The target was a bacterial MIP18 family-like domain-containing protein.

Target sequence: MAEINEAELMDALRECYDPEIPVNVVDLGLIYNLDINNESGNVDVTMTLTAMGCPMAGEVMSEVEMRVGQVENVKSCNVALTFDPPWSPERMTEDAKWELGMM

Starting nanobody, numbered sequentially along the chain: QVQLVESGGGLVQAGGSLRLSCAASGSVDRIDATGWYRQAPGKQRELVAAIFKSGRTDYGDFVKGRFTISRGNAKNTVYLQMNSLSVEDTAVYYCAAVVEEAPYEFHAYWGQGTQVTVSS

Co-folded model of the target and the binder:
Amino acid sequence: MAEINEAELMDALRECYDPEIPVNVVDLGLIYNLDINNESGNVDVTMTLTAMGCPMAGEVMSEVEMRVGQVENVKSCNVALTFDPPWSPERMTEDAKWELGMM
Amino acid sequence: QVQLVESGGGLVQAGGSLRLSCAASGSVDRIDATGWYRQAPGKQRELVAAIFKSGRTDYGDFVKGRFTISRGNAKNTVYLQMNSLSVEDTAVYYCAAVVEEAPYEFHAYWGQGTQVTVSS
Repeated sequence: MAEINEAELMDALRECYDPEIPVNVVDLGLIYNLDINNESGNVDVTMTLTAMGCPMAGEVMSEVEMRVGQVENVKSCNVALTFDPPWSPERMTEDAKWELGMM
Repeated sequence: QVQLVESGGGLVQAGGSLRLSCAASGSVDRIDATGWYRQAPGKQRELVAAIFKSGRTDYGDFVKGRFTISRGNAKNTVYLQMNSLSVEDTAVYYCAAVVEEAPYEFHAYWGQGTQVTVSS
């Protein structure tokens, strides 16, 4: 049975950055849900960005699609962008907060 | 709702060149990015090159300046110019397009692949 490795997915997502804050989308807490279906090989990503109305949103979402598409056993990927709930800095990892001087 | 047809693959000697084409049809106005991937037997699929709606391009590290992705005058066609080919470039090359199908919902569409074989 083909199995999609969640750690590889997260590593691929760490290659993607928010256009406003130069930290990867995982450490910023932008990934709200990652739904893996090993039987179909489909991955559904639900995520946000730090700012609503970003003109680079399409480019960021496309990069996520392309990076996830490199992960072994992934056959298809859907990426949904949402601002509900809105992002807040409290979602960031401790390392990201430290890097940005917030701690 | 986007269909992709690759062409231009084939057999080439090491040091040679090939130009791959990816023709898109359907809802092409909604394409945010088009890219090329490759997969050799027993290896992980890897991104070769991407071109975004903005015109920005990105390349896999293994490309080392040998390949160039570009958009044709027809707007629906993306090319991959492959120079200085080596045996390690032998793979099936796939075109993929990322489409915003509905507001804030993105999908990737894939072509069937075209074989590139580099002989020594």

Nothing here was measured; all structures and outcomes were computed predictions.

## Mutant 1: R56K

R56K was predicted to reduce binding sharply. In the binder's CDR2, R56 had formed salt bridges with target E59 and E63. Lysine kept the charge, yet no reliable complex emerged, suggesting that charge alone was insufficient. The parent sequence was retained.

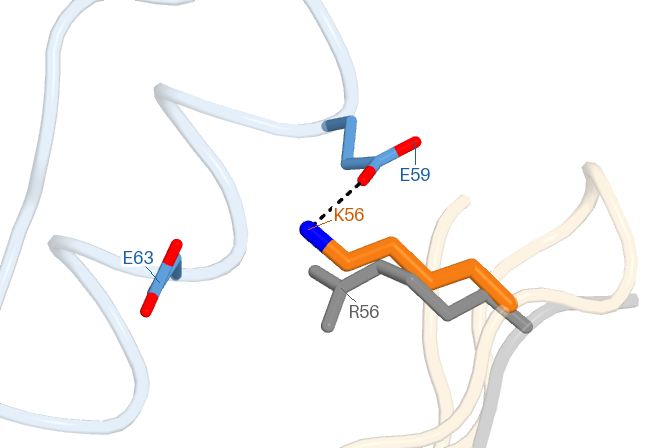
R56K near target E59 and E63, with the old side chain gray, the new one orange and target residues blue. Each close-up shows one of several predicted models, with close polar atoms joined by dashes; the text follows the consensus of the predictions, so the two can differ.

## Mutant 2: V98N and F106L

In the model, V98N with F106L left the binder far worse at binding. In CDR3, V98 had rested against target S62, E65 and M66, while F106 had contacted target G58 and M61 and paired backbones with V79. The mutant could not be placed reliably, and neither substitution could be blamed separately.

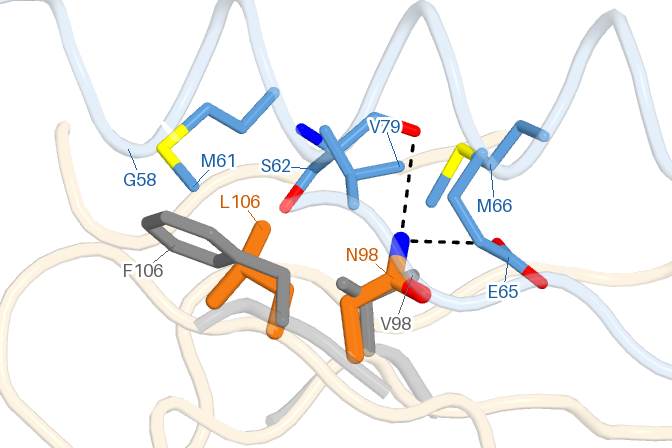
V98N and F106L with target G58, M61, S62, E65, M66 and V79.

## Mutant 3: G35D and S54T

The G35D/S54T mutant was expected to associate much less readily than the parent sequence. G35 in CDR1 had grazed target M66, and S54 in CDR2 had hydrogen-bonded to target E59. No dependable structure resulted. Crowding near the methionine was a possible cause, although S54T may have contributed.

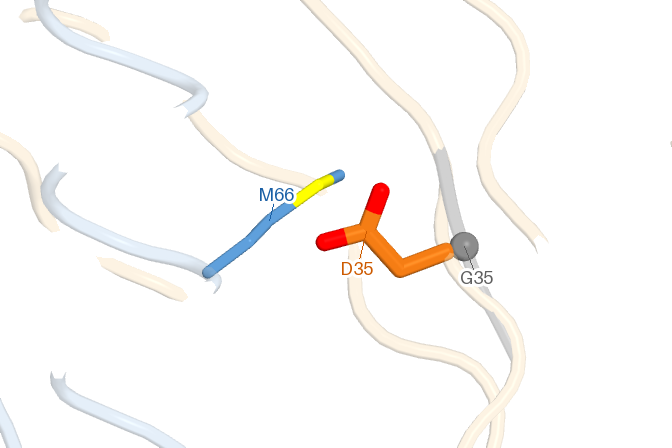
G35D beside target M66, with the mutant superimposed on the parent's pose.

## Mutant 4: A33L and A108S

Relative to the parent sequence, A33L with A108S made a far poorer predicted binder. A33 in CDR1 had lightly contacted target S62 and M66, while A108 in CDR3 had brushed target E65 and C77. Without a credible complex, the cause remained unclear.

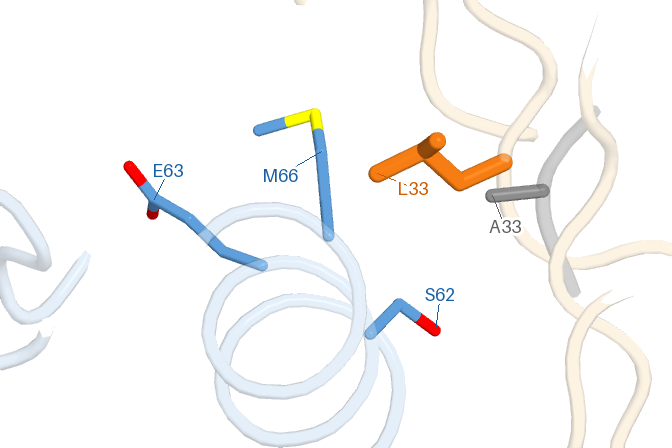
A33L near target S62, E63 and M66.

## Mutant 5: D32N and E105T

All told, the D32N/E105T mutant was computed to bind far more strongly. Before and after, position 32 in CDR1 only skimmed target G58 and S62, as position 105 in CDR3 did target V79. Elsewhere, framework Q44 gained a hydrogen bond to target E8.

The local contacts did not explain the gain, but removing two negative charges may have eased repulsion from the acidic target. Both substitutions entered the parent sequence, their separate contributions unknown.

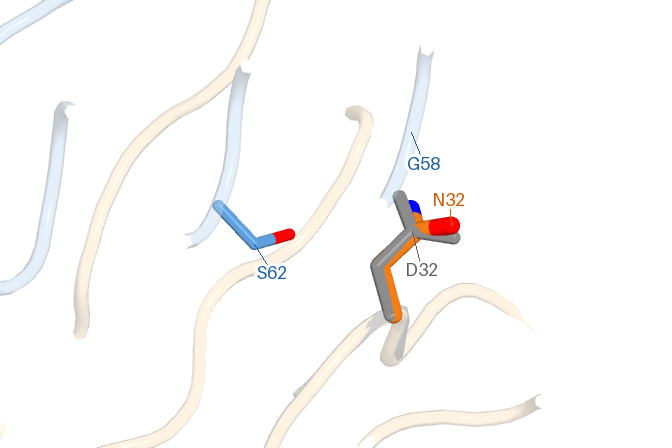
D32N beside target G58 and S62.

## Mutant 6: F52H

The prediction for F52H was greatly reduced binding. In CDR2, F52 had lain against target E59 and S62, whereas histidine kept only E59. Framework L47 also lost its packing against target Q70. The smaller, more polar ring probably covered the helix less well, and new hydrogen bonds from binder N32 to target G58 and S62 did not compensate.

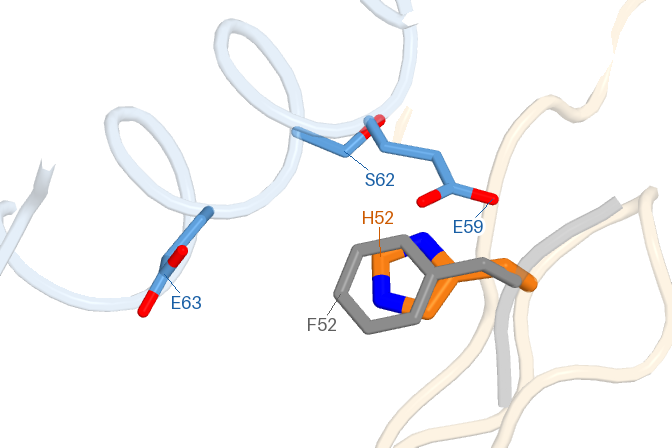
F52H with target E59, S62 and E63.

## Mutant 7: V98G

In the model, V98G appeared to leave the binder much worse at binding, with no trustworthy bound arrangement. Glycine removed the CDR3 side chain that had met target S62, E65 and M66, probably leaving a gap and loosening the loop.

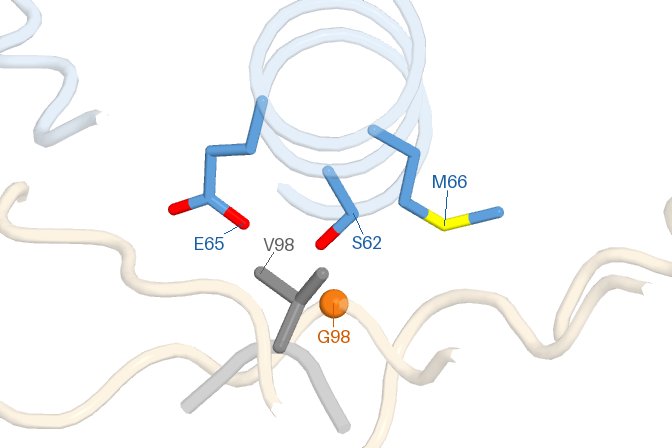
V98G facing target S62, E65 and M66.

## Mutant 8: S54G and R56Y

The S54G/R56Y mutant was predicted to associate far less readily than the parent sequence. Binder S54 and R56 had held target E59 through a hydrogen bond and a salt bridge, respectively. Neither replacement maintained a target contact, suggesting that CDR2 needed some polar hold on this glutamate.

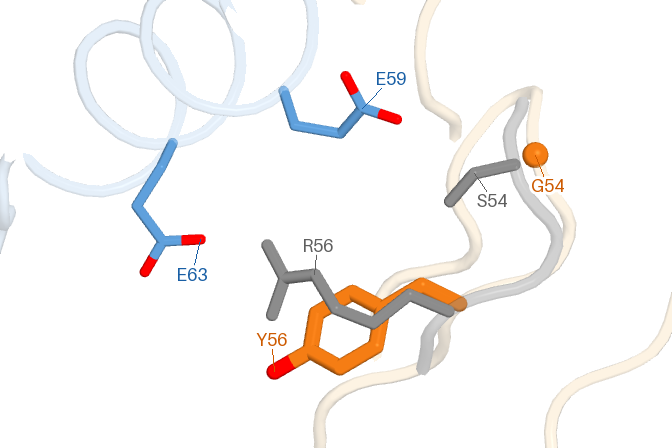
S54G and R56Y near target E59 and E63.

## Mutant 9: A33F

Compared with the parent sequence, A33F gave a much poorer binder in the calculation. Alanine had just reached target S62 and M66, and phenylalanine yielded no convincing complex. The light contact probably reflected a tight space beside CDR1 with little room to fill.

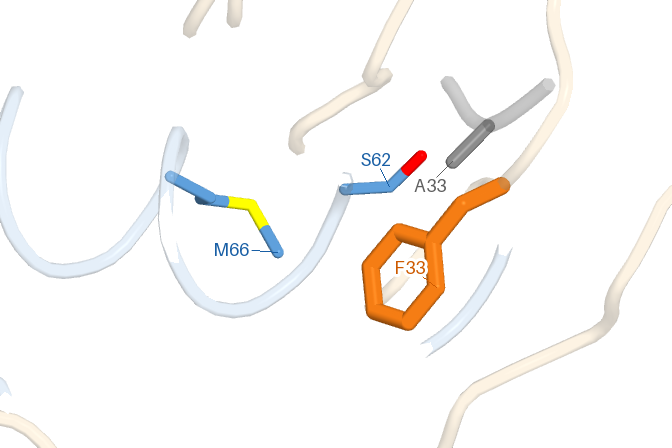
A33F beside target S62 and M66.

## Mutant 10: F52Y

Overall, the F52Y mutant was predicted to bind about as well as before. Tyrosine preserved the ring's packing against target E59 and S62 and added E63, while binder A50 lost contact with target M66. The hydroxyl seemed tolerated, but the substitution was not kept.

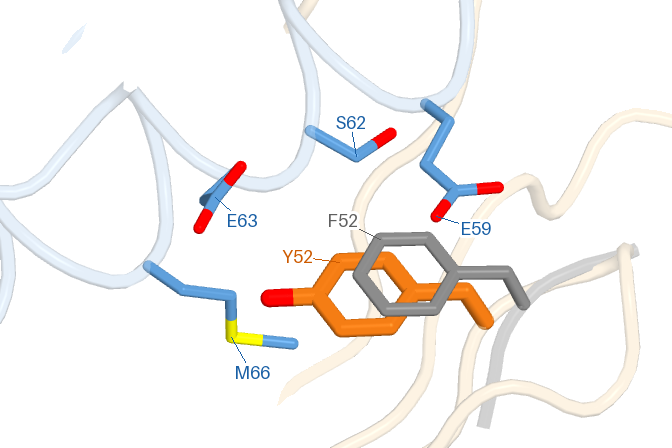
F52Y with target E59, S62, E63 and M66.

## Mutant 11: A108N

With A108N, the binder was expected to bind more avidly. Alanine had made only glancing contact with target E65 and C77. Asparagine packed against C77 and hydrogen-bonded to its backbone through both main chain and side chain, while binder F106 gained packing against target E65.

This plausibly extended CDR3's pairing with the target strand, whose exposed backbone suited a small amide. A108N joined the parent sequence.

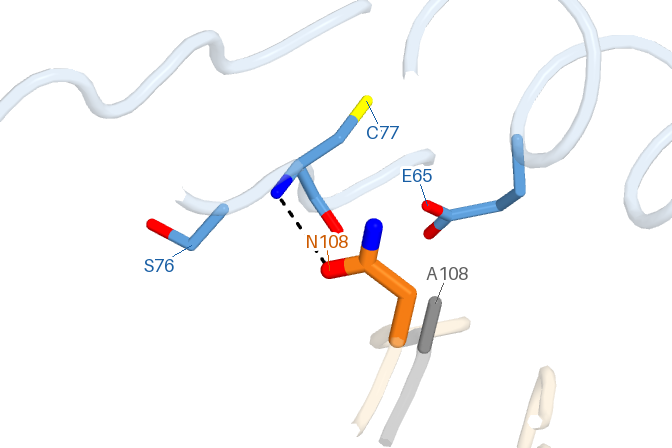
A108N near target E65, S76 and C77.

## Mutant 12: F52Y with N108 present

Tested in the new parent sequence, F52Y was predicted to do little to binding. Either ring lay against target E59, S62 and E63. Framework L47 gained contact with target R67 without evident benefit, and F52 stayed.

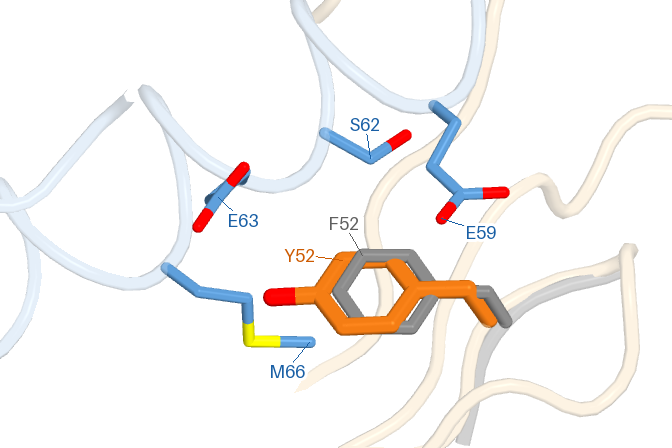
F52Y beside target E59, S62, E63 and M66.

## Mutant 13: R56N

As modelled, R56N left the binder about equally able to bind. The salt bridges to target E59 and E63 disappeared, but asparagine still packed against E59 and hydrogen-bonded to it. Given the earlier lysine result, in a different parent, polar geometry may have mattered more than charge. R56 was retained.

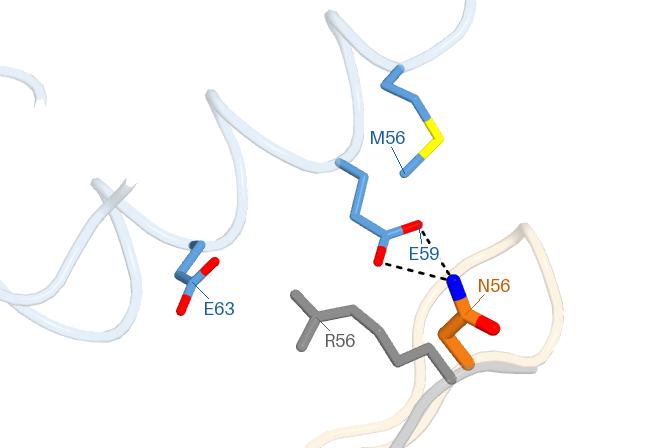
R56N with target M56, E59 and E63.

## Mutant 14: N108W

The N108W mutant was computed to associate much less readily than the parent sequence. Asparagine had bonded to the backbone of target C77, whereas tryptophan gave no reliable placement. Its large ring probably fitted poorly between the target's strand and helix.

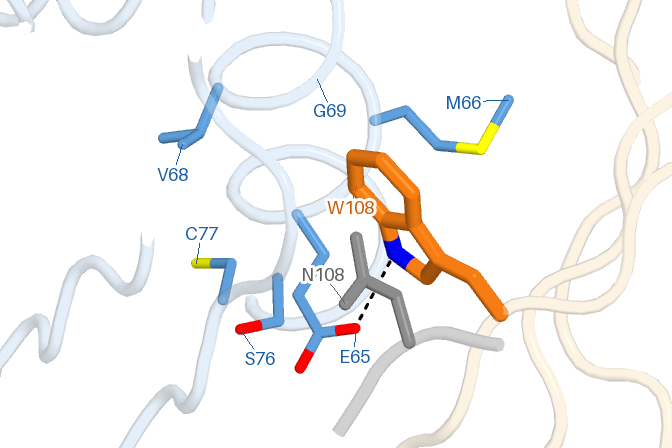
N108W among target E65, M66, V68, G69, S76 and C77.

## Mutant 15: N108F

Relative to the parent sequence, N108F made a far poorer predicted binder. Phenylalanine kept the backbone pairing with target C77 and packed against E65 and M66, but lacked the side-chain hydrogen bond. Although binder W110 gained a bond to target K75, binder L47 and H107 lost their backbone bonds to target Q70 and E65, respectively. The bulk apparently shifted the interface.

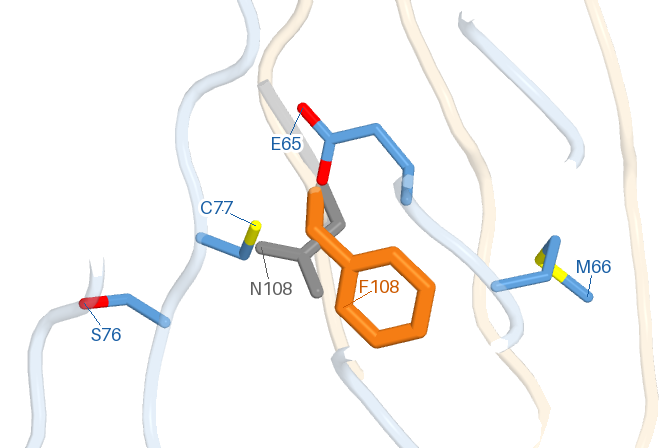
N108F near target E65, M66, S76 and C77.

## Mutant 16: G35L

All told, the G35L mutant bound far more weakly in the model. Leucine pressed against target M66, which glycine had scarcely reached, and binder F52 also gained contact there. However, binder V98 lost M66, and L47 lost its backbone bond to target Q70. The new packing seemingly displaced more useful interactions.

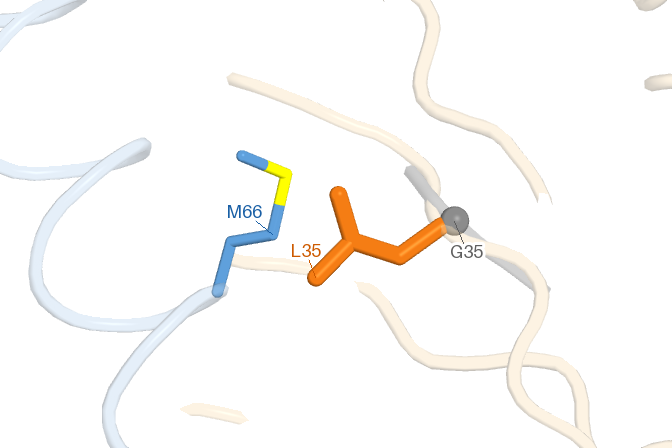
G35L beside target M66.

## Mutant 17: F52K

With F52K, the binder was expected to bind less avidly. Lysine kept contact with target E59 but exchanged packing against S62 and E63 for a salt bridge to E63. Binder R56 lost its own E63 bridge and its E59 packing, while N108 gained contact with target S76. One salt bridge apparently just replaced another, at the cost of the ring.

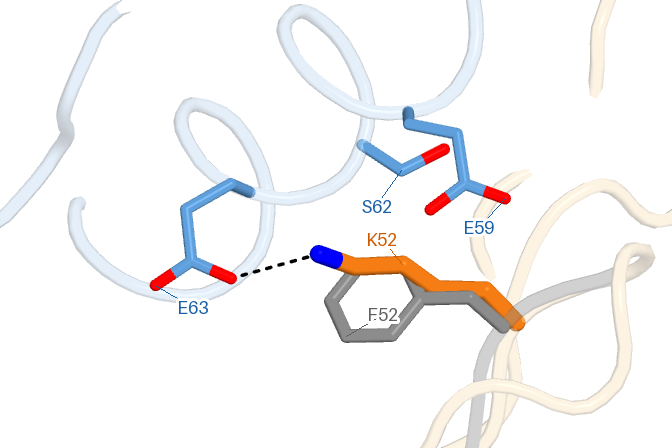
F52K with target E59, S62 and E63.

## Mutant 18: A33L and F52S

A33L with F52S was predicted to reduce binding severely, and no dependable complex formed. Leucine added bulk to CDR1 near target S62 and M66, while serine removed the CDR2 ring covering target E59, S62 and E63. Either could have been responsible, and neither was kept.

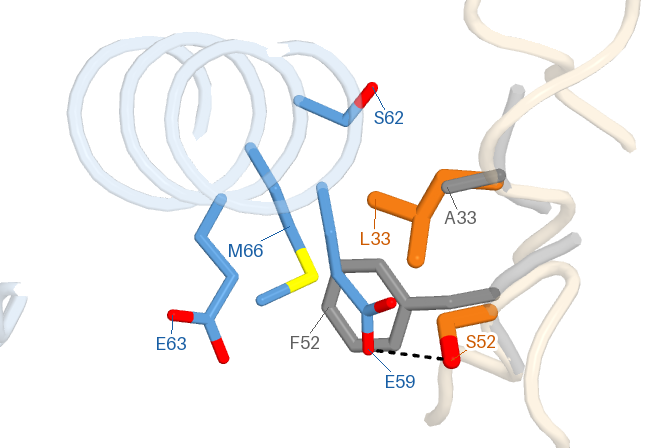
A33L and F52S near target E59, S62, E63 and M66.

## The resulting design

The best design carried D32N, E105T and A108N. It was predicted to bind far better than the starting nanobody, and its interface was modelled with confidence.

Final sequence: QVQLVESGGGLVQAGGSLRLSCAASGSVDRINATGWYRQAPGKQRELVAAIFKSGRTDYGDFVKGRFTISRGNAKNTVYLQMNSLSVEDTAVYYCAAVVEEAPYTFHNYWGQGTQVTVSS

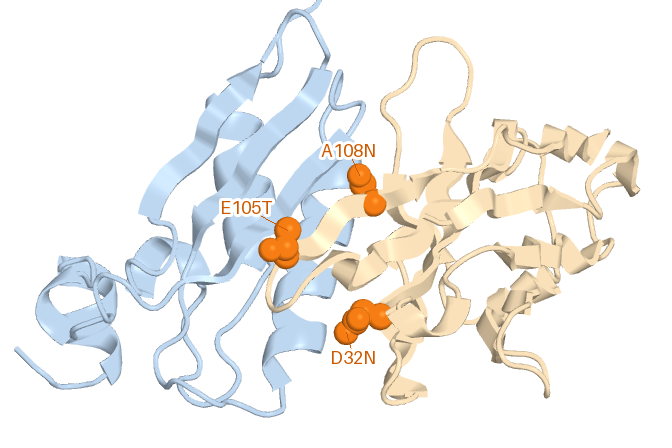
The final complex, with the target pale blue, the binder pale orange and the D32N, E105T and A108N side chains as orange spheres.

The predictions favored a CDR3 that paired with the target strand, joining the backbones of binder Y104, F106 and N108 to target L81, V79 and C77. Asparagine served best of the residues tried at 108. Around target M66, they favored packing from binder V98, accompanied by Y37, L47 and A50, which were never varied.

Against the acidic target E59 and E63, they favored phenylalanine or tyrosine at binder position 52 and polar partners nearby: serine at 54, and arginine or asparagine at 56. Neutral residues at binder positions 32 and 105 were preferred as a pair over acidic ones.

The predictions disfavored bulk at binder positions 33, 35 and 108, loss of the side chain at 98, histidine or lysine at 52, and lysine at 56. Added contacts were no assurance of better predicted binding when they displaced existing ones.